Changing an antibody Fv against a DUF2187 domain-containing protein

The target is a DUF2187 domain-containing protein from Lactobacillaceae, possibly a single domain of it: MAVELKIGDYVAGKKFASLEHDFKGEIEKVYENSVLILIKEFQKADEPIVNEYNHRAVVRKDDAKLIKAAPKPKVVPEKED

The starting Fv, with heavy (H:) and light (L:) chains each numbered sequentially, is: VH: QVQLVQSGAEVKKPGSSVKVSCKASGGSVDESIISWVRQAPGQGLEWMGWIFPAIGKANYAQKFQGRVIITADESSNTAYMELNSLKSEDTAVYYCAKDANDPFSSDDDDDPGALEIWGQGTMVTVSS VL: DIVLTQTPLSLPVSLGDQASISCRSSQSLLDSNGNNYLHWYLQKPGQSPKLLIYKASNRESGVPDRFSGSGSGTDFTLKISRVEAEDLGVYFCSQGSGFGYVTFGAGTKLELK

A model of the two together, with the target as the first chain:
Amino acid sequence: MAVELKIGDYVAGKKFASLEHDFKGEIEKVYENSVLILIKEFQKADEPIVNEYNHRAVVRKDDAKLIKAAPKPKVVPEKED
Amino acid sequence: QVQLVQSGAEVKKPGSSVKVSCKASGGSVDESIISWVRQAPGQGLEWMGWIFPAIGKANYAQKFQGRVIITADESSNTAYMELNSLKSEDTAVYYCAKDANDPFSSDDDDDPGALEIWGQGTMVTVSS
Amino acid sequence: DIVLTQTPLSLPVSLGDQASISCRSSQSLLDSNGNNYLHWYLQKPGQSPKLLIYKASNRESGVPDRFSGSGSGTDFTLKISRVEAEDLGVYFCSQGSGFGYVTFGAGTKLELK
């Protein structure tokens, strides 16, 4: 049973393209075979490339490893009239 | 496999605008880099710009800066190219094309700019 | 801006000939990882362009092995070992390396003598 990644999960993303190091961040979107990660932690040497990517990376689901699952949604209490 | 289907041919007057659509199937426009390339009759290929919706970036060739707007709509899985202030010189076939940049593999060391999937083209004729 | 210069602009051939097309870049297309961001397309009459070769020497899926690309840095070559009728059309080189600009050469028309 494969772990299903979801929006808000904190993940380690495997380096790709011009990035020299793995990075960490929060999933912003889930596609069929990939995820969009908002990069939160990265090595300083990669900063120019991370800036060029607008602090975002699209990586395969197999290249994103769960670190911390997103909290479950909370039901918002209905306001009184 | 990704496919790109473009809107139909258009005839426009000088000074007007055109907006060409490029609908994807078999893949998401949002996670893709979509380029627009035009070809005047009997001429070569001219890159106009690209959009990468997932990261919120677009880039335009200097020649078209200020006249072209490239957008994408995730809900319809469609990219658009709008060219304003049309002139007769803008008569061309307009192509959308998906960049070979593959978000699926860390083993892919390139963001190559190679245009692997092309739409069928949209003829835009600008005449007075 | 990176300028790509293709030679020749017109290449008349007989079927079965070997054909060779040159693309010269005004700047090196070689990156620090050893990739050359030079690509080749064929546009057959009445059709959209089709990717043939990416990153100088890699054949796209479904492209016959009579097509080969070579070169590095600023000088690149596309060769067709034995021209077939299906190979006629206009060949474009292109450079692109992700988030930068894309440029095309002027094209080389491969046509029958």

All structures and binding effects described here are computed predictions, and none has been measured.

What does L:F99->D do in CDR-L3, where the phenylalanine rests against target E52 and Y53?

Result: The mutant ranks far worse than the parent sequence, here the starting design. No reliable binding mode is predicted. Aspartate probably fails because it removes a nonpolar surface from Y53 and brings a negative charge close to E52.

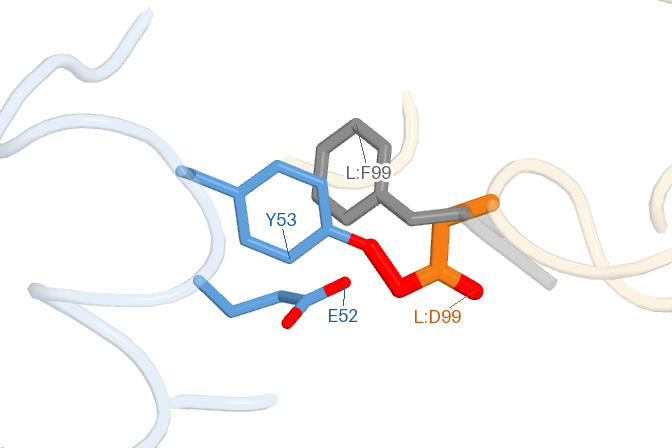
L:F99->D beside target E52 and Y53, with the old side chain gray, the new one orange and target residues blue. Only one of the repeated predictions is pictured each time, with dashes for its possible hydrogen bonds; the text goes by what most predictions agree on, which may be fewer bonds.

In CDR-H3, H:F104 lies against target N33 and R60, and its backbone hydrogen-bonds to R60. How does H:F104->L fare?

Result: The ranking is about level, and the parent stays. Leucine only grazes R60, which suggests that the phenylalanine's contacts are not essential in this parent.

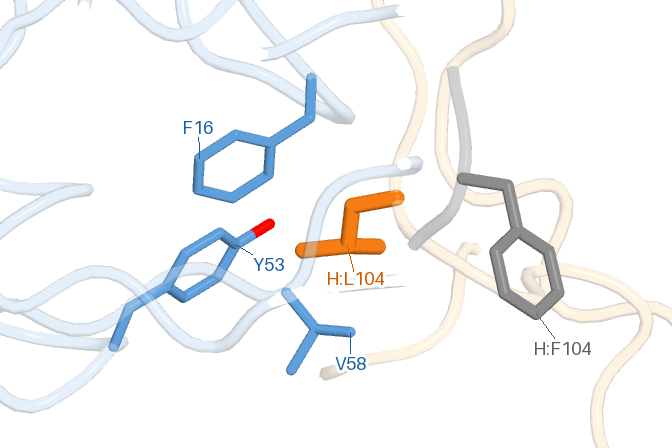
H:F104->L with target F16, Y53 and V58, the old binder overlaid on the new pose.

What happens with L:F99->I, which puts a branched aliphatic side chain where the ring meets target E52 and Y53?

Result: This mutant ranks better and becomes the parent sequence. Isoleucine keeps contact with both residues. Elsewhere, H:F52 gains contact with target Y53, while H:S106 loses its hydrogen bond to target D63. The smaller nonpolar side chain may let the loops settle more closely around Y53.

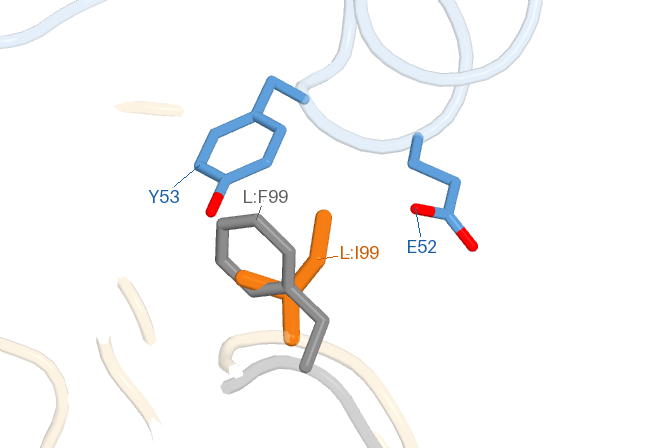
L:F99->I next to target E52 and Y53.

H:S105 in CDR-H3 just brushes target R60. What is the effect of H:S105->I?

Result: It ranks neither better nor worse, and is not kept. Isoleucine makes no lasting contact with the target, so its added nonpolar surface apparently goes unused.

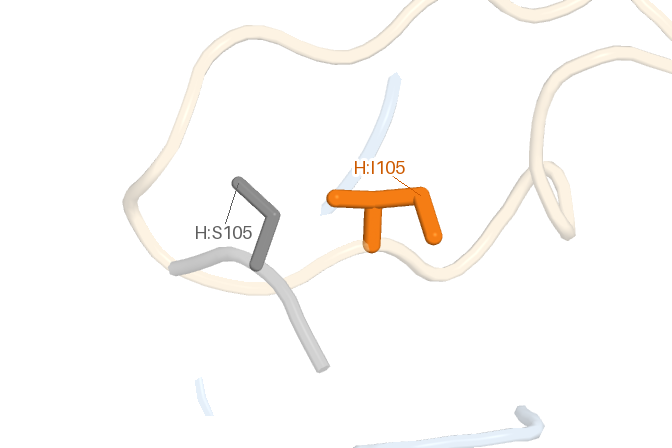
H:S105->I, with the old binder overlaid on the new pose and no target residue near enough to draw.

How does H:F104->W compare, enlarging the ring that meets target N33 and R60?

Result: The mutant ranks about the same, leaving the parent in place. Tryptophan lies against target V58 and V59 instead. With leucine also tolerated, this position seems to accept bulky hydrophobic residues of different shapes.

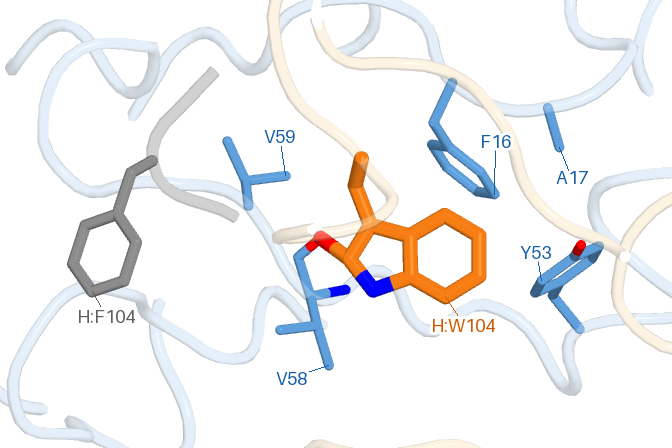
H:F104->W among target F16, A17, Y53, V58 and V59, the old binder overlaid on the new pose.

The ring of H:F52 in CDR-H2 touches target Y53 and V58. What follows from H:F52->I?

Result: It ranks far worse and is dropped. The prediction no longer settles on a dependable complex. Isoleucine is nonpolar too, so the likely loss is the reach and flat face of a ring that spans both target residues.

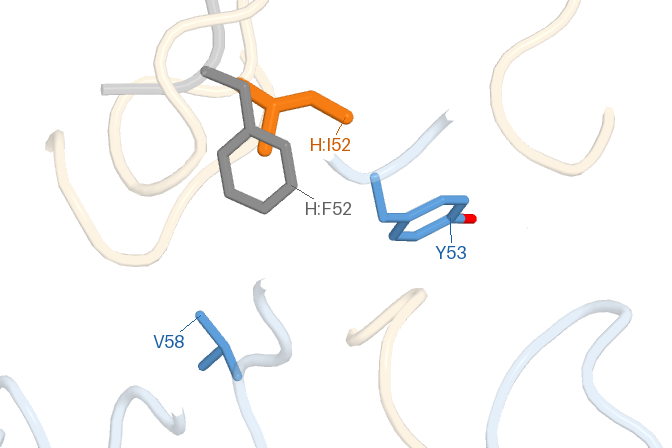
H:F52->I near target Y53 and V58.

What about H:E31->M in CDR-H1, where the glutamate leans on target Y31 and hydrogen-bonds to target S34?

Result: This change ranks far worse, so the parent stands. Methionine still touches target Y31, but the bond to S34 is gone and the binder shifts. H:F52 loses target V58 and H:A54 loses target L36, while H:F104 picks up target F16, Y53 and A57. The glutamate's hydrogen bond probably helps hold the Fv in register.

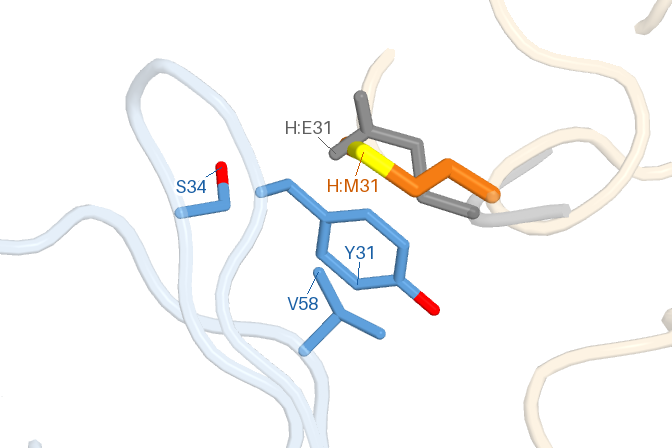
H:E31->M with target Y31, S34 and V58.

H:P112 in CDR-H3 has no persistent target contact. What does H:P112->G do?

Result: The ranking hardly moves, and proline is retained. Glycine makes no steady contact either, and the loop appears to tolerate the extra backbone freedom.

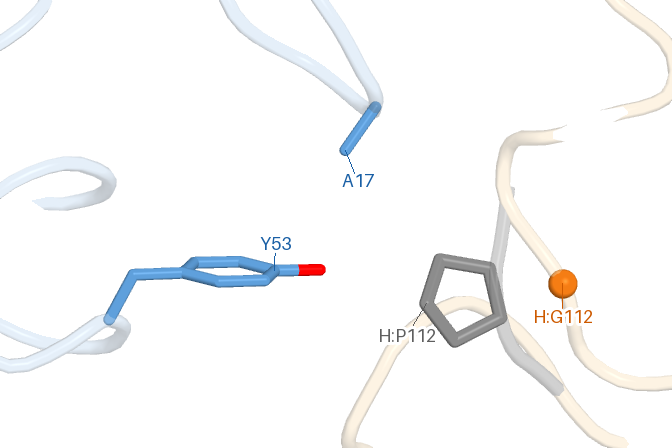
H:P112->G, shown with target A17 and Y53.

In CDR-H1, H:D30 forms a salt bridge with target K29 and both touches and hydrogen-bonds to target Y31. What comes of H:D30->R?

Result: The mutant ranks far worse and is set aside. It yields no trustworthy placement on the target. Arginine replaces an attractive charge pair with a positive group facing K29, a likely source of repulsion.

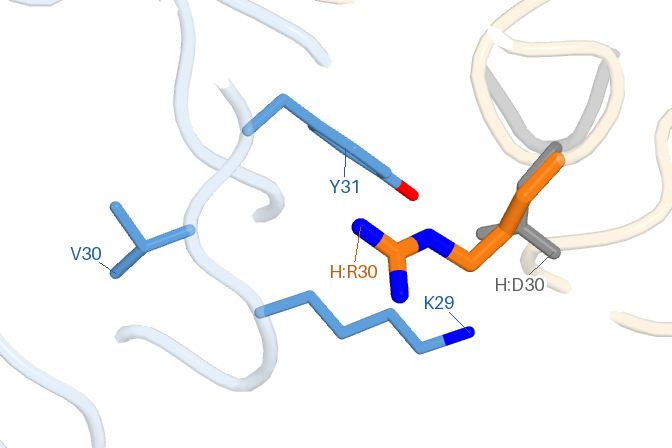
H:D30->R overlaid on the earlier pose, beside target K29, V30 and Y31.

And H:D30->K, which offers a slimmer amine in place of the aspartate that engages target K29 and Y31?

Result: Lysine also ranks far worse and is discarded. Again the binding mode is uncertain. Both basic residues point to a need for negative charge here, although both are also much longer than aspartate, so size could contribute.

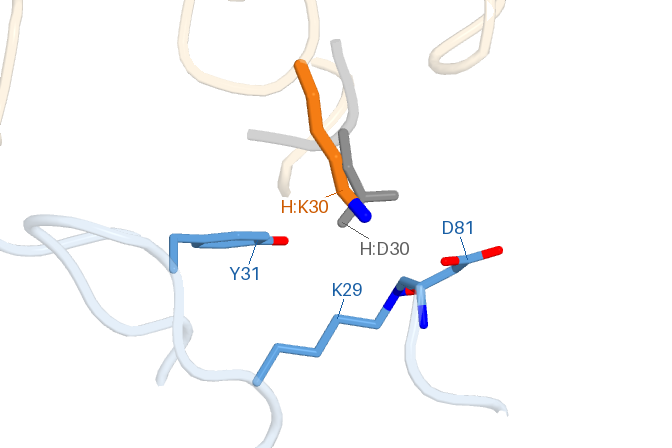
H:D30->K with target K29, Y31 and D81.

L:D31 in CDR-L1 makes only glancing contact with target S18. How does L:D31->Q fare?

Result: It ranks on a par with the parent, which stays. Glutamine has no stable target contact, suggesting that the charge at this peripheral position matters little in this parent.

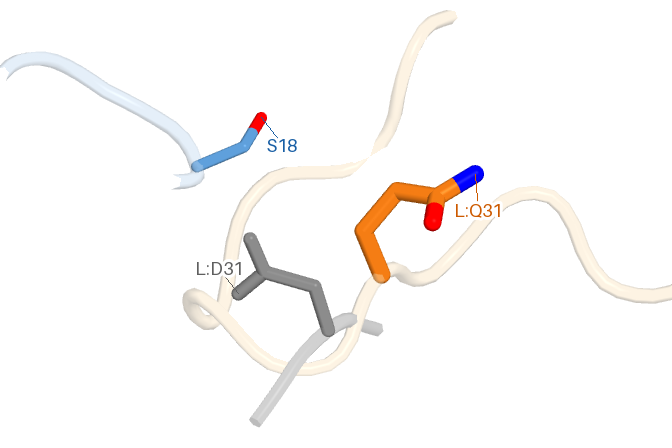
L:D31->Q near target S18.

H:I55 in CDR-H2 nestles against target Y53 and R56, with a backbone hydrogen bond to target N54. What does its isomer do in H:I55->L?

Result: The mutant ranks worse and is not carried forward. Leucine keeps the same partners, but H:F52 loses contact with target Y53. Branching close to the backbone may help isoleucine organize the packing around that tyrosine.

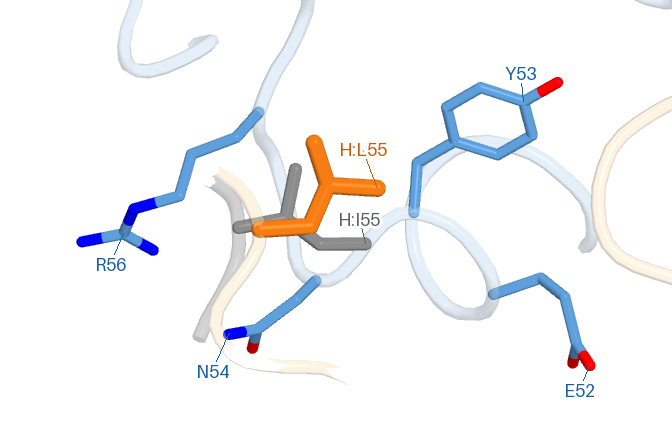
H:I55->L among target E52, Y53, N54 and R56.

What if L:D31->Y replaces the aspartate that skims target S18 with an aromatic ring?

Result: There is no clear change in rank, and aspartate remains. Tyrosine settles against S18. H:S105 gains a backbone hydrogen bond to target R60, H:P112 reaches target A17, and L:S32 hydrogen-bonds to target E20. The contacts do not explain why these gains bring no advantage.

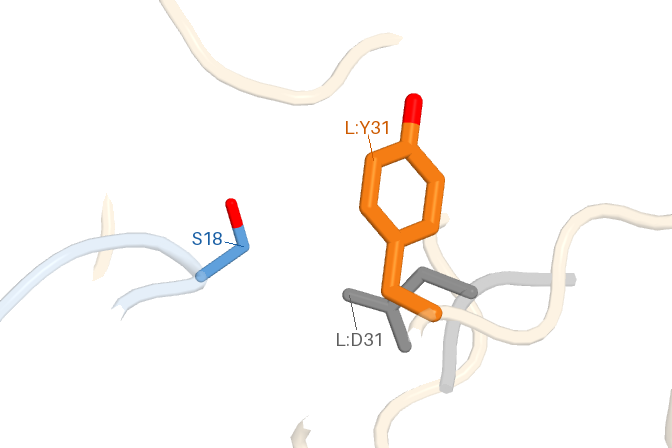
L:D31->Y beside target S18.

H:D102 in CDR-H3 has no consistent contact with the target. What is the effect of H:D102->P?

Result: This mutant ranks far better and becomes the parent sequence. The new proline sits against target V58. Its neighbor H:P103 gains target V59, and H:F104 gains target F16 and A17. Proline probably stiffens the loop in a shape that suits this hydrophobic patch, and removing a charge beside V58 may help as well.

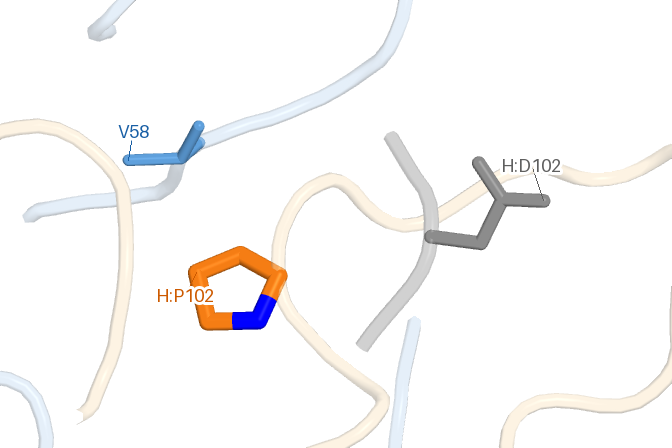
H:D102->P next to target V58, the old binder overlaid on the new pose.

How does L:I99->M compare, placing a flexible side chain where isoleucine touches target E52 and Y53?

Result: The two rank about equally, so isoleucine stays. Methionine touches both residues and adds a backbone hydrogen bond to E52. However, H:D110 loses its hydrogen bond to the target A17 backbone, and L:D31 loses one to target S18. The gain and losses may offset each other.

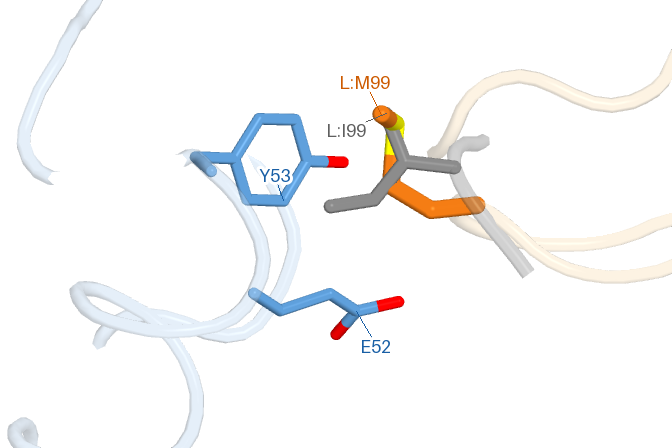
L:I99->M beside target E52 and Y53.

The best design overall carries L:F99->I/H:D102->P. It ranks far better than the start and has a confidently predicted interface. Its sequence is: VH: QVQLVQSGAEVKKPGSSVKVSCKASGGSVDESIISWVRQAPGQGLEWMGWIFPAIGKANYAQKFQGRVIITADESSNTAYMELNSLKSEDTAVYYCAKDANPPFSSDDDDDPGALEIWGQGTMVTVSS VL: DIVLTQTPLSLPVSLGDQASISCRSSQSLLDSNGNNYLHWYLQKPGQSPKLLIYKASNRESGVPDRFSGSGSGTDFTLKISRVEAEDLGVYFCSQGSGIGYVTFGAGTKLELK

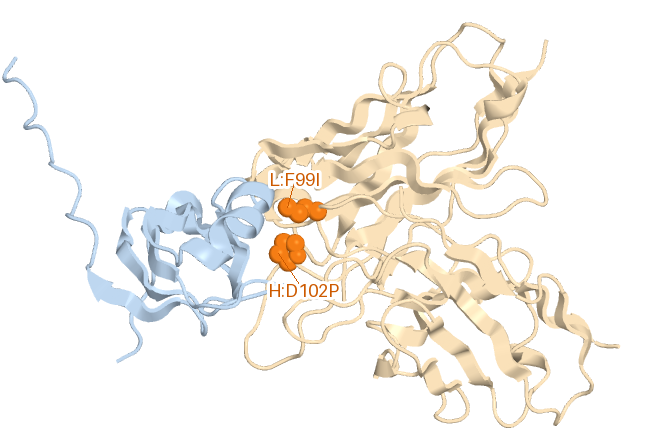
The final complex, with the target pale blue, the binder pale orange and side chains that differ from the start as orange spheres.

What does this target want from a binder?

Around target K29, Y31 and S34, the predictions favor acidic, hydrogen-bonding side chains at H:D30 and H:E31. Framework residue H:E74 also pairs with K29, though it is untested. Around target Y53 and V58, they favor closely fitted nonpolar groups: an aromatic ring at H:F52, isoleucine at H:I55, and isoleucine or methionine at L:99.

In CDR-H3, they favor proline at H:102, with H:P103 and H:F104 lying along target V58 to R60 and H:F104 hydrogen-bonding backbone to backbone with V58 and R60. The changes tried at H:F104, H:S105, H:P112 and L:D31 make little difference, but all precede H:D102->P, and these positions may be less forgiving in the final interface.

The predictions argue against positive charge at H:30, aspartate at L:99, methionine at H:31, isoleucine at H:52 and leucine at H:55. Added contacts alone do not guarantee stronger predicted binding.